Scientist: The target is the Cupin 2 conserved barrel domain-containing protein from the Parcubacteria group.

Target sequence: MESKEQKIEELKQKGYDPVYVWDAEPNEEDPDHTHPFDTHLIILGGEIEIRMENKSIILQSGNVIDILREKVHYGKAGIQGCRYIVAEKH

Starting minibinder: DREIAYEQLYHLYKYASYGPKAEELSEMKVRSILKRMIREGADKEFFRDLLEPIVEKMPGVKKDVEEFFSN

Predicted complex (target, then binder):
Amino acid sequence: MESKEQKIEELKQKGYDPVYVWDAEPNEEDPDHTHPFDTHLIILGGEIEIRMENKSIILQSGNVIDILREKVHYGKAGIQGCRYIVAEKH
Amino acid sequence: DREIAYEQLYHLYKYASYGPKAEELSEMKVRSILKRMIREGADKEFFRDLLEPIVEKMPGVKKDVEEFFSN
């Protein structure tokens, strides 16, 4: 189990809406920003750096992270890009 | 791939409403997605119903959308 489609359905059943896939281009960068909703990310392929509170972490396939609403964060996809599930809870 | 891109554009359209910073970030990503779809030879009419409201909400990408349909 644990297909992409099953992961998306499980997140929807937990109250995330929307839940969708993001294809980030190589080196796609998100300068420091916030969201007015909670975000759950599941990395499917490639890599992405997430920096919060002056701490950076590189996430790879299978890694997950929660970014709570109003938390300032930065993101940068790796040189191969990054594909990940985005789940929002409003 | 065009379904993923369409969904990405849809969520950028919604996200742009959160304020000027969100709009700026959304515009940058719309441009990037359009360039990718041109590069991949995607069926441009697939995106028309979404790109019209996108230009209305995010006028800064109007030129990029016009170029997308011109090629």

The structures and binding effects here, however plausible, are computed rather than measured.

True or false: changing the binder with S26A would make it outperform the starting design.

Colleague: True, it is predicted to bind better, and it becomes the parent for the next change. Neither serine nor alanine at this helix 2 position makes steady contact with the target, so contacts don't explain the gain. Alanine favors helices and may help the binder hold its shape.

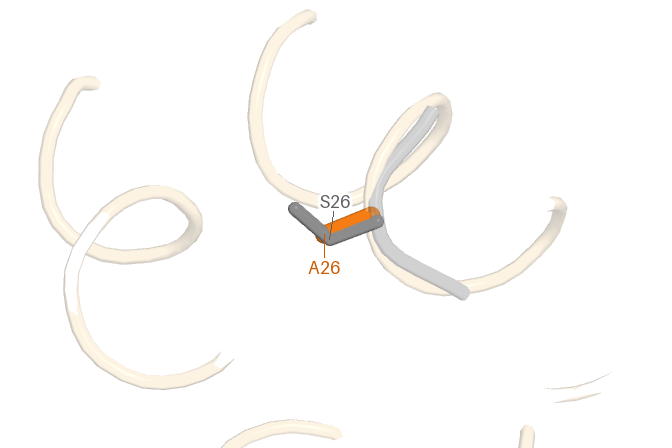
S26A, with no target residue near enough to draw; close-ups show the old side chain in gray, the new in orange and target residues in blue. Dashes in these pictures mark polar contacts in a single prediction; the description keeps to bonds found in a majority of the models.

Scientist: Would Y15Q help or hurt the interaction?

Colleague: Hurt, and badly, in the prediction. From helix 1, the tyrosine lies against target H35 and F37 and hydrogen-bonds to H35 and the T34 backbone. Glutamine bonds to target Y20 and E88 instead, apparently a poor exchange for a ring that both covers and bonds to the loop.

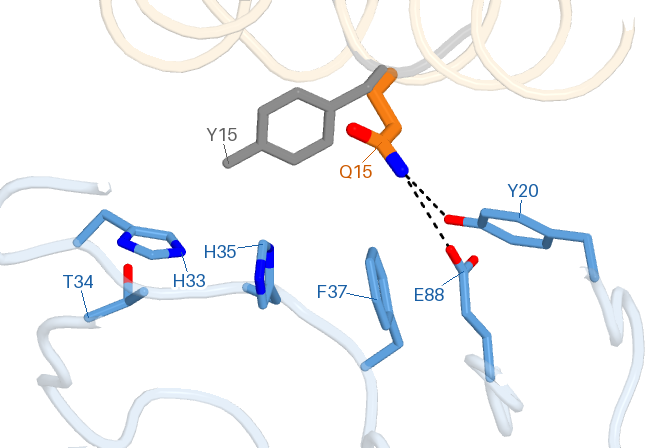
Y15Q with target Y20, T34, H35, F37 and E88.

Scientist: Does R39K leave binding intact?

Colleague: No, it impairs predicted binding. This helix 2 arginine forms a salt bridge with target E25, while lysine finds no lasting partner. Both are positive, so arginine's reach or its broad guanidinium group probably matters.

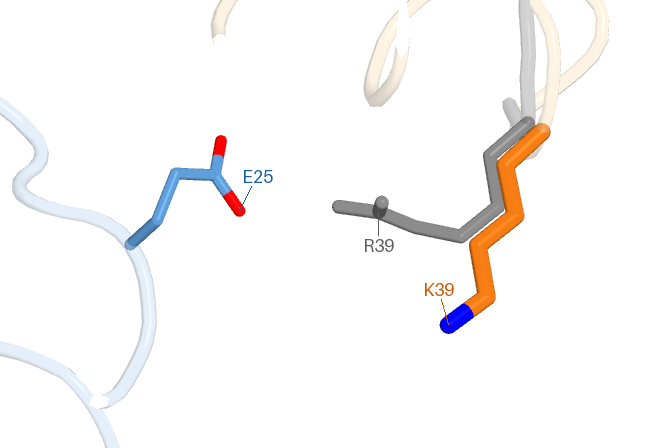
R39K with target E25.

Scientist: How would you categorise R36G: affinity-enhancing, reducing or neutral?

Colleague: Strongly affinity-reducing, as modelled. The arginine, also on helix 2, rests against target E25, forms a salt bridge with it and hydrogen-bonds to the target's D23 backbone. Glycine only grazes E25 and may also loosen the helix. A new contact between binder L25 and target D30 doesn't compensate.

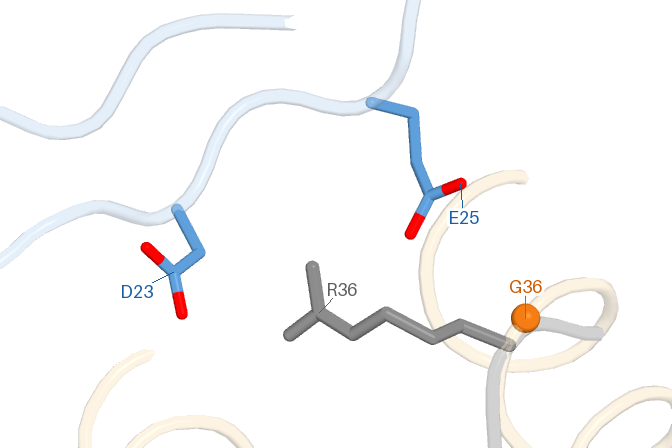
R36G with target D23 and E25.

Scientist: True or false: H11L would bind better than the parent.

Colleague: False, it is expected to bind far worse. The helix 1 histidine touches target P18 and Y20, whereas leucine keeps only Y20. Among other losses, binder E7 also leaves that tyrosine. Leucine may be the wrong shape to span both strand residues.

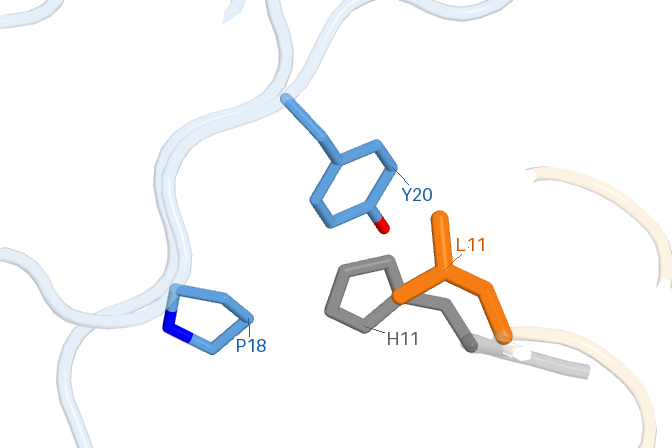
H11L with target P18 and Y20.

Scientist: Does Q8L help or hurt?

Colleague: It hurts predicted binding greatly. The helix 1 glutamine sits against target W22 and D23 and hydrogen-bonds to the D23 backbone. Leucine touches target Y20 and W22, but its side chain cannot make that bond. Binder I4 and L12 also lose target D23 and W22, respectively, suggesting that glutamine aligns the helix with the strand.

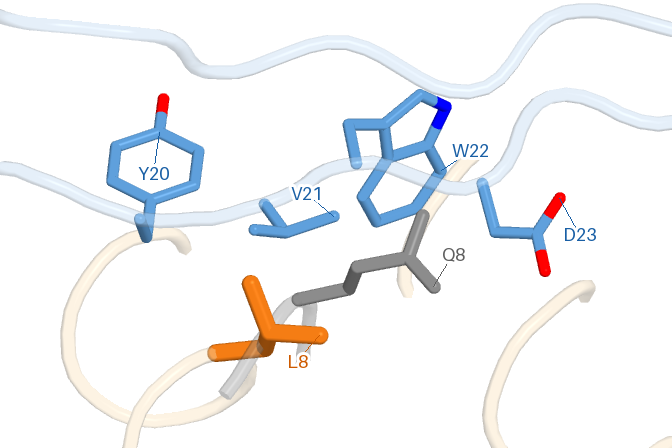
Q8L with target Y20, V21, W22 and D23.

Scientist: Is binding preserved with Y18F?

Colleague: Yes, predicted binding is essentially untouched, and the parent keeps tyrosine. Either ring on helix 1 meets target P36 and F37, and phenylalanine also reaches target H90. The hydroxyl seems dispensable. Binder Y15 loses its bond to the target's T34 backbone, with no evident net cost.

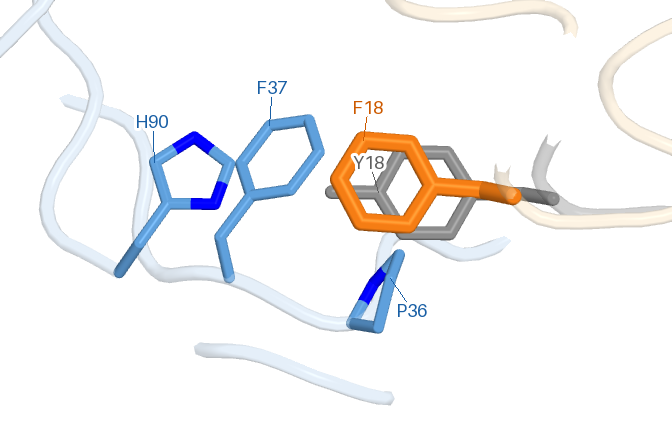
Y18F with target P36, F37 and H90.

Scientist: Is I4L affinity-enhancing, reducing or neutral?

Colleague: Affinity-reducing, by prediction. Both side chains contact target V21 and D23 from helix 1, so the local contacts don't explain it, though isoleucine's branching may fit better. Farther away, binder Y15 loses its bond to target T34, and binder K29 no longer lies against target E28.

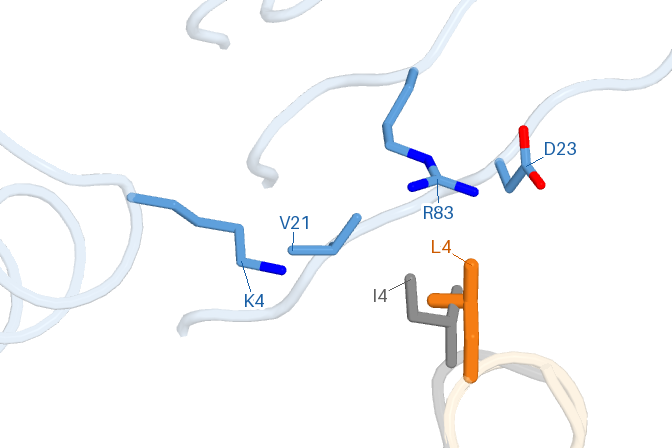
I4L with target K4, V21, D23 and R83.

Scientist: True or false: the Y18D variant would outperform the parent.

Colleague: False, it is predicted to underperform. Where the ring covers target P36 and F37, aspartate just brushes P36. Binder Y15 also loses both its hydrogen bonds and its contact with target F37. Since phenylalanine is tolerated, this nonpolar patch seems to prefer a ring to a short, charged group.

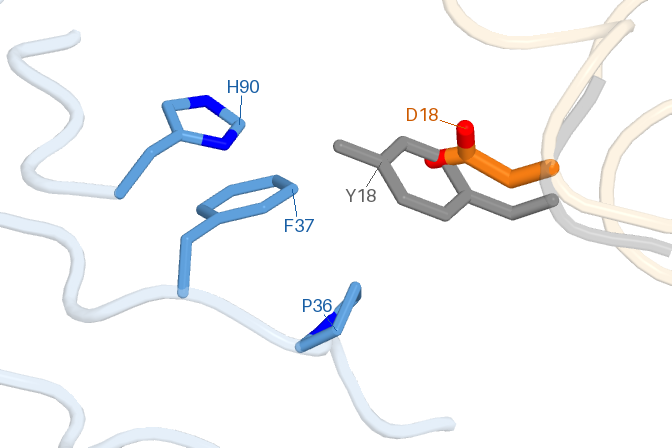
Y18D with target P36, F37 and H90.

Scientist: Would R39N help or hurt?

Colleague: Hurt, according to the prediction. Short, neutral asparagine gives up the salt bridge to target E25, and binder K29 again stops resting on target E28. Lysine has the same losses, which supports a role for the arginine's bridge.

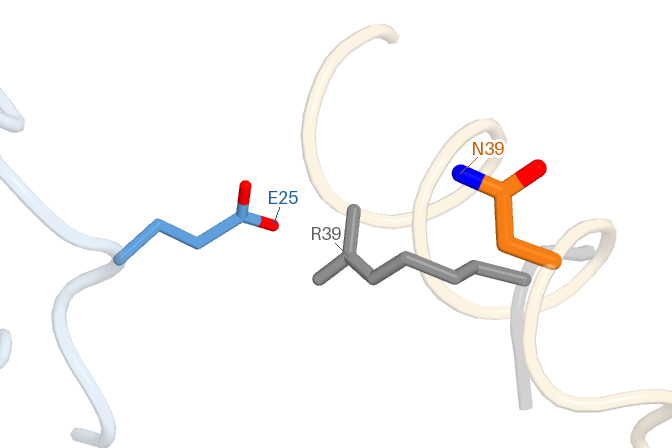
R39N with target E25.

Scientist: Does H11R leave binding intact?

Colleague: Yes, and it improves predicted binding, so the parent now carries S26A and H11R. Like histidine, and unlike leucine, arginine spans target P18 and Y20. Its long chain and flat tip may suit those rings, though no new contact explains the gain. It even comes despite binder Y15 losing target T34 and F37, and binder K29 no longer leaning on target E28. Those side effects are therefore weak explanations for the earlier setbacks.

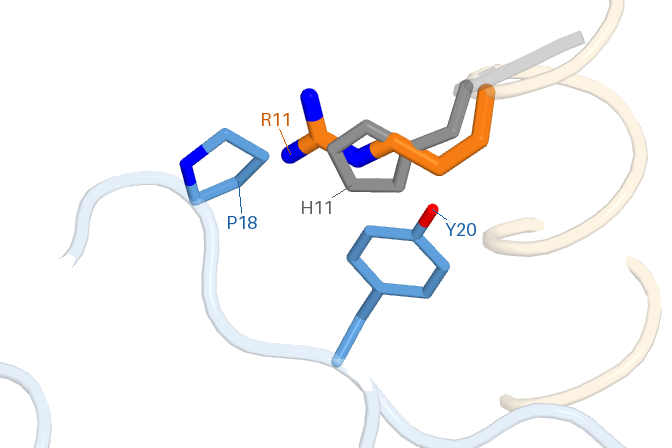
H11R with target P18 and Y20.

Scientist: Which category fits M58I: enhancing, reducing or neutral?

Colleague: Neutral for computed affinity, so methionine stays. The position lies in a binder loop, where neither side chain keeps in contact with the target.

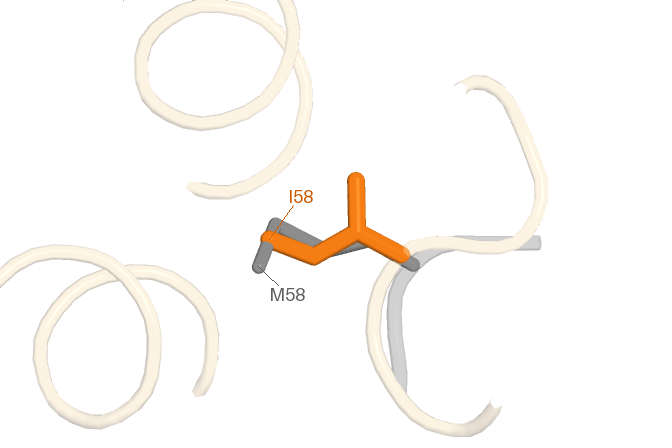
M58I, with no target residue near enough to draw.

Scientist: True or false: E7F would beat the parent at binding.

Colleague: False, its predicted binding is far weaker. Glutamate and phenylalanine both lie against target Y20 from helix 1, and binder R11 even gains a salt bridge to target E88. The contacts leave the drop unexplained.

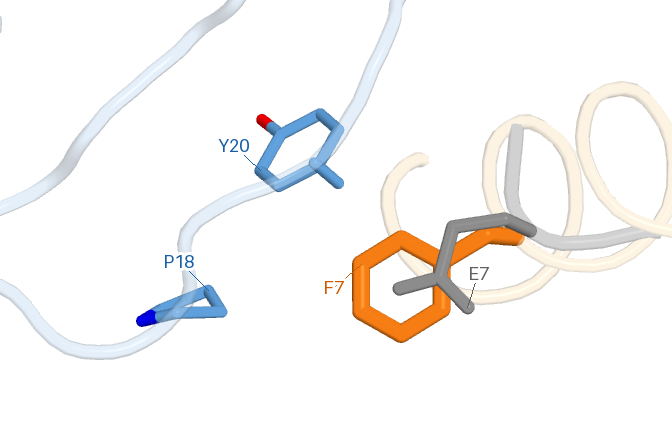
E7F with target P18 and Y20.

Scientist: Would L12F help or hurt the interaction?

Colleague: It is predicted to hurt severely. The helix 1 leucine sits against target W22. With phenylalanine, the binder cannot be placed reliably on the target, so its contacts are unknown. The larger ring may crowd the tryptophan, but that is only an inference.

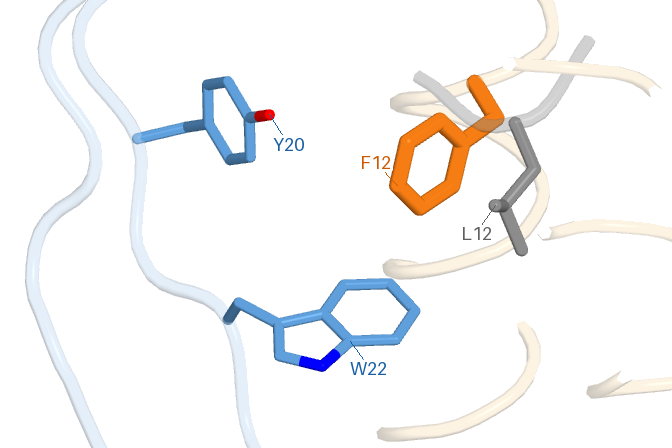
L12F with target Y20 and W22.

Scientist: With R11 now in the parent, does Y18F preserve binding?

Colleague: Yes, modelled binding is again about the same, and tyrosine stays. Phenylalanine keeps target P36 and F37 and adds H90, so in both parents the ring appears to be what counts.

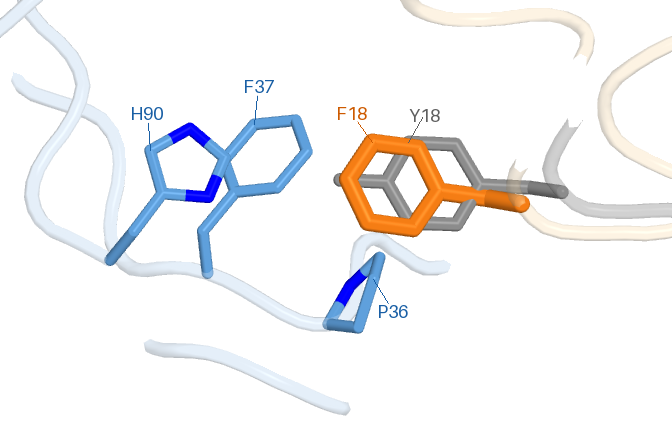
Y18F with target P36, F37 and H90.

Scientist: Would you call R36N affinity-enhancing, reducing or neutral?

Colleague: Affinity-reducing, as computed. Asparagine still touches target E25 but lacks the salt bridge and the bond to the target's D23 backbone. Binder Y15 regains target T34 and F37, and binder Y18 bonds to target H90, without making up the difference. Together with glycine's result, this suggests the position needs arginine's length and polar tip.

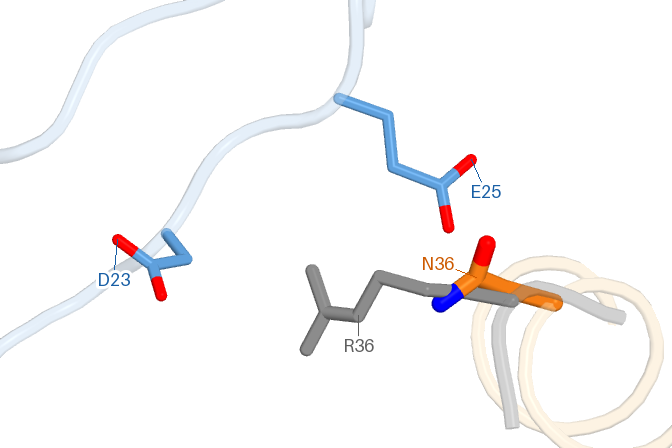
R36N with target D23 and E25.

Scientist: True or false: S32T would outperform the parent.

Colleague: True, it is expected to bind better, and the change is kept. The helix 2 serine hardly reaches target E25, while threonine settles against it, plausibly through its extra methyl group. Binder M28 also gains contact with target P31, and binder Y15 recovers target F37 and the T34 backbone bond, so the benefit may be spread across the interface.

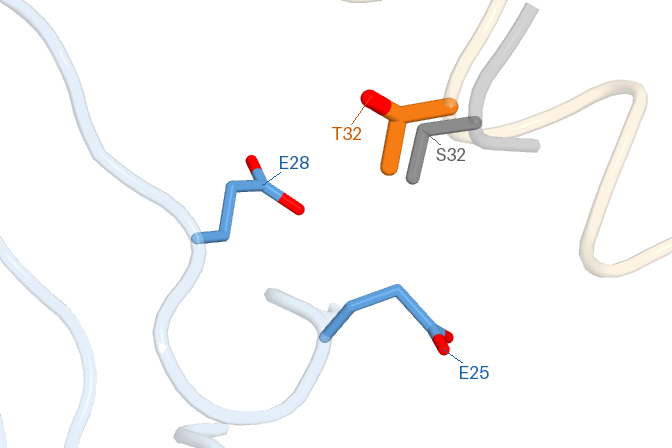
S32T with target E25 and E28.

Scientist: Which design is best overall?

Colleague: The one carrying S26A, H11R and S32T. It is predicted to bind far better than the start, with a confidently modelled interface.

Final sequence: DREIAYEQLYRLYKYASYGPKAEELAEMKVRTILKRMIREGADKEFFRDLLEPIVEKMPGVKKDVEEFFSN

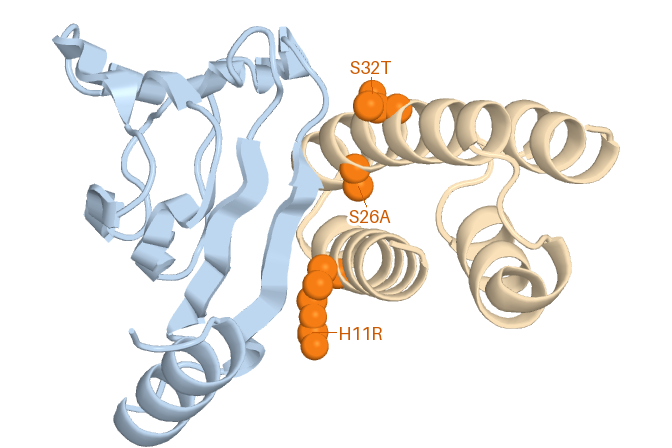
The final complex, with the target pale blue, the binder pale orange and side chains that differ from the start as orange spheres.

Scientist: What does this target want from a binder?

Colleague: Along the target strand from P18 to D23, the predictions favor a closely fitted helix 1: isoleucine at binder position 4, glutamate at 7, a backbone-bonding glutamine at 8, arginine at 11 and leucine at 12. Against the target loop from T34 to F37, they favor aromatic rings, with tyrosine at binder position 15 and tyrosine or phenylalanine at 18.

On helix 2, they favor arginines at 36 and 39 and threonine at 32, all gathered around target E25, plus alanine at binder position 26, off the interface. Binder K29 forms salt bridges with target E28 and D30 and joins binder I33 against target W22, though no trial tests either position.

The predictions argue against shortening the helix 2 arginines, putting leucine at 4, 8 or 11, introducing phenylalanine at 7 or 12, or trading the rings at 15 and 18 for smaller polar side chains.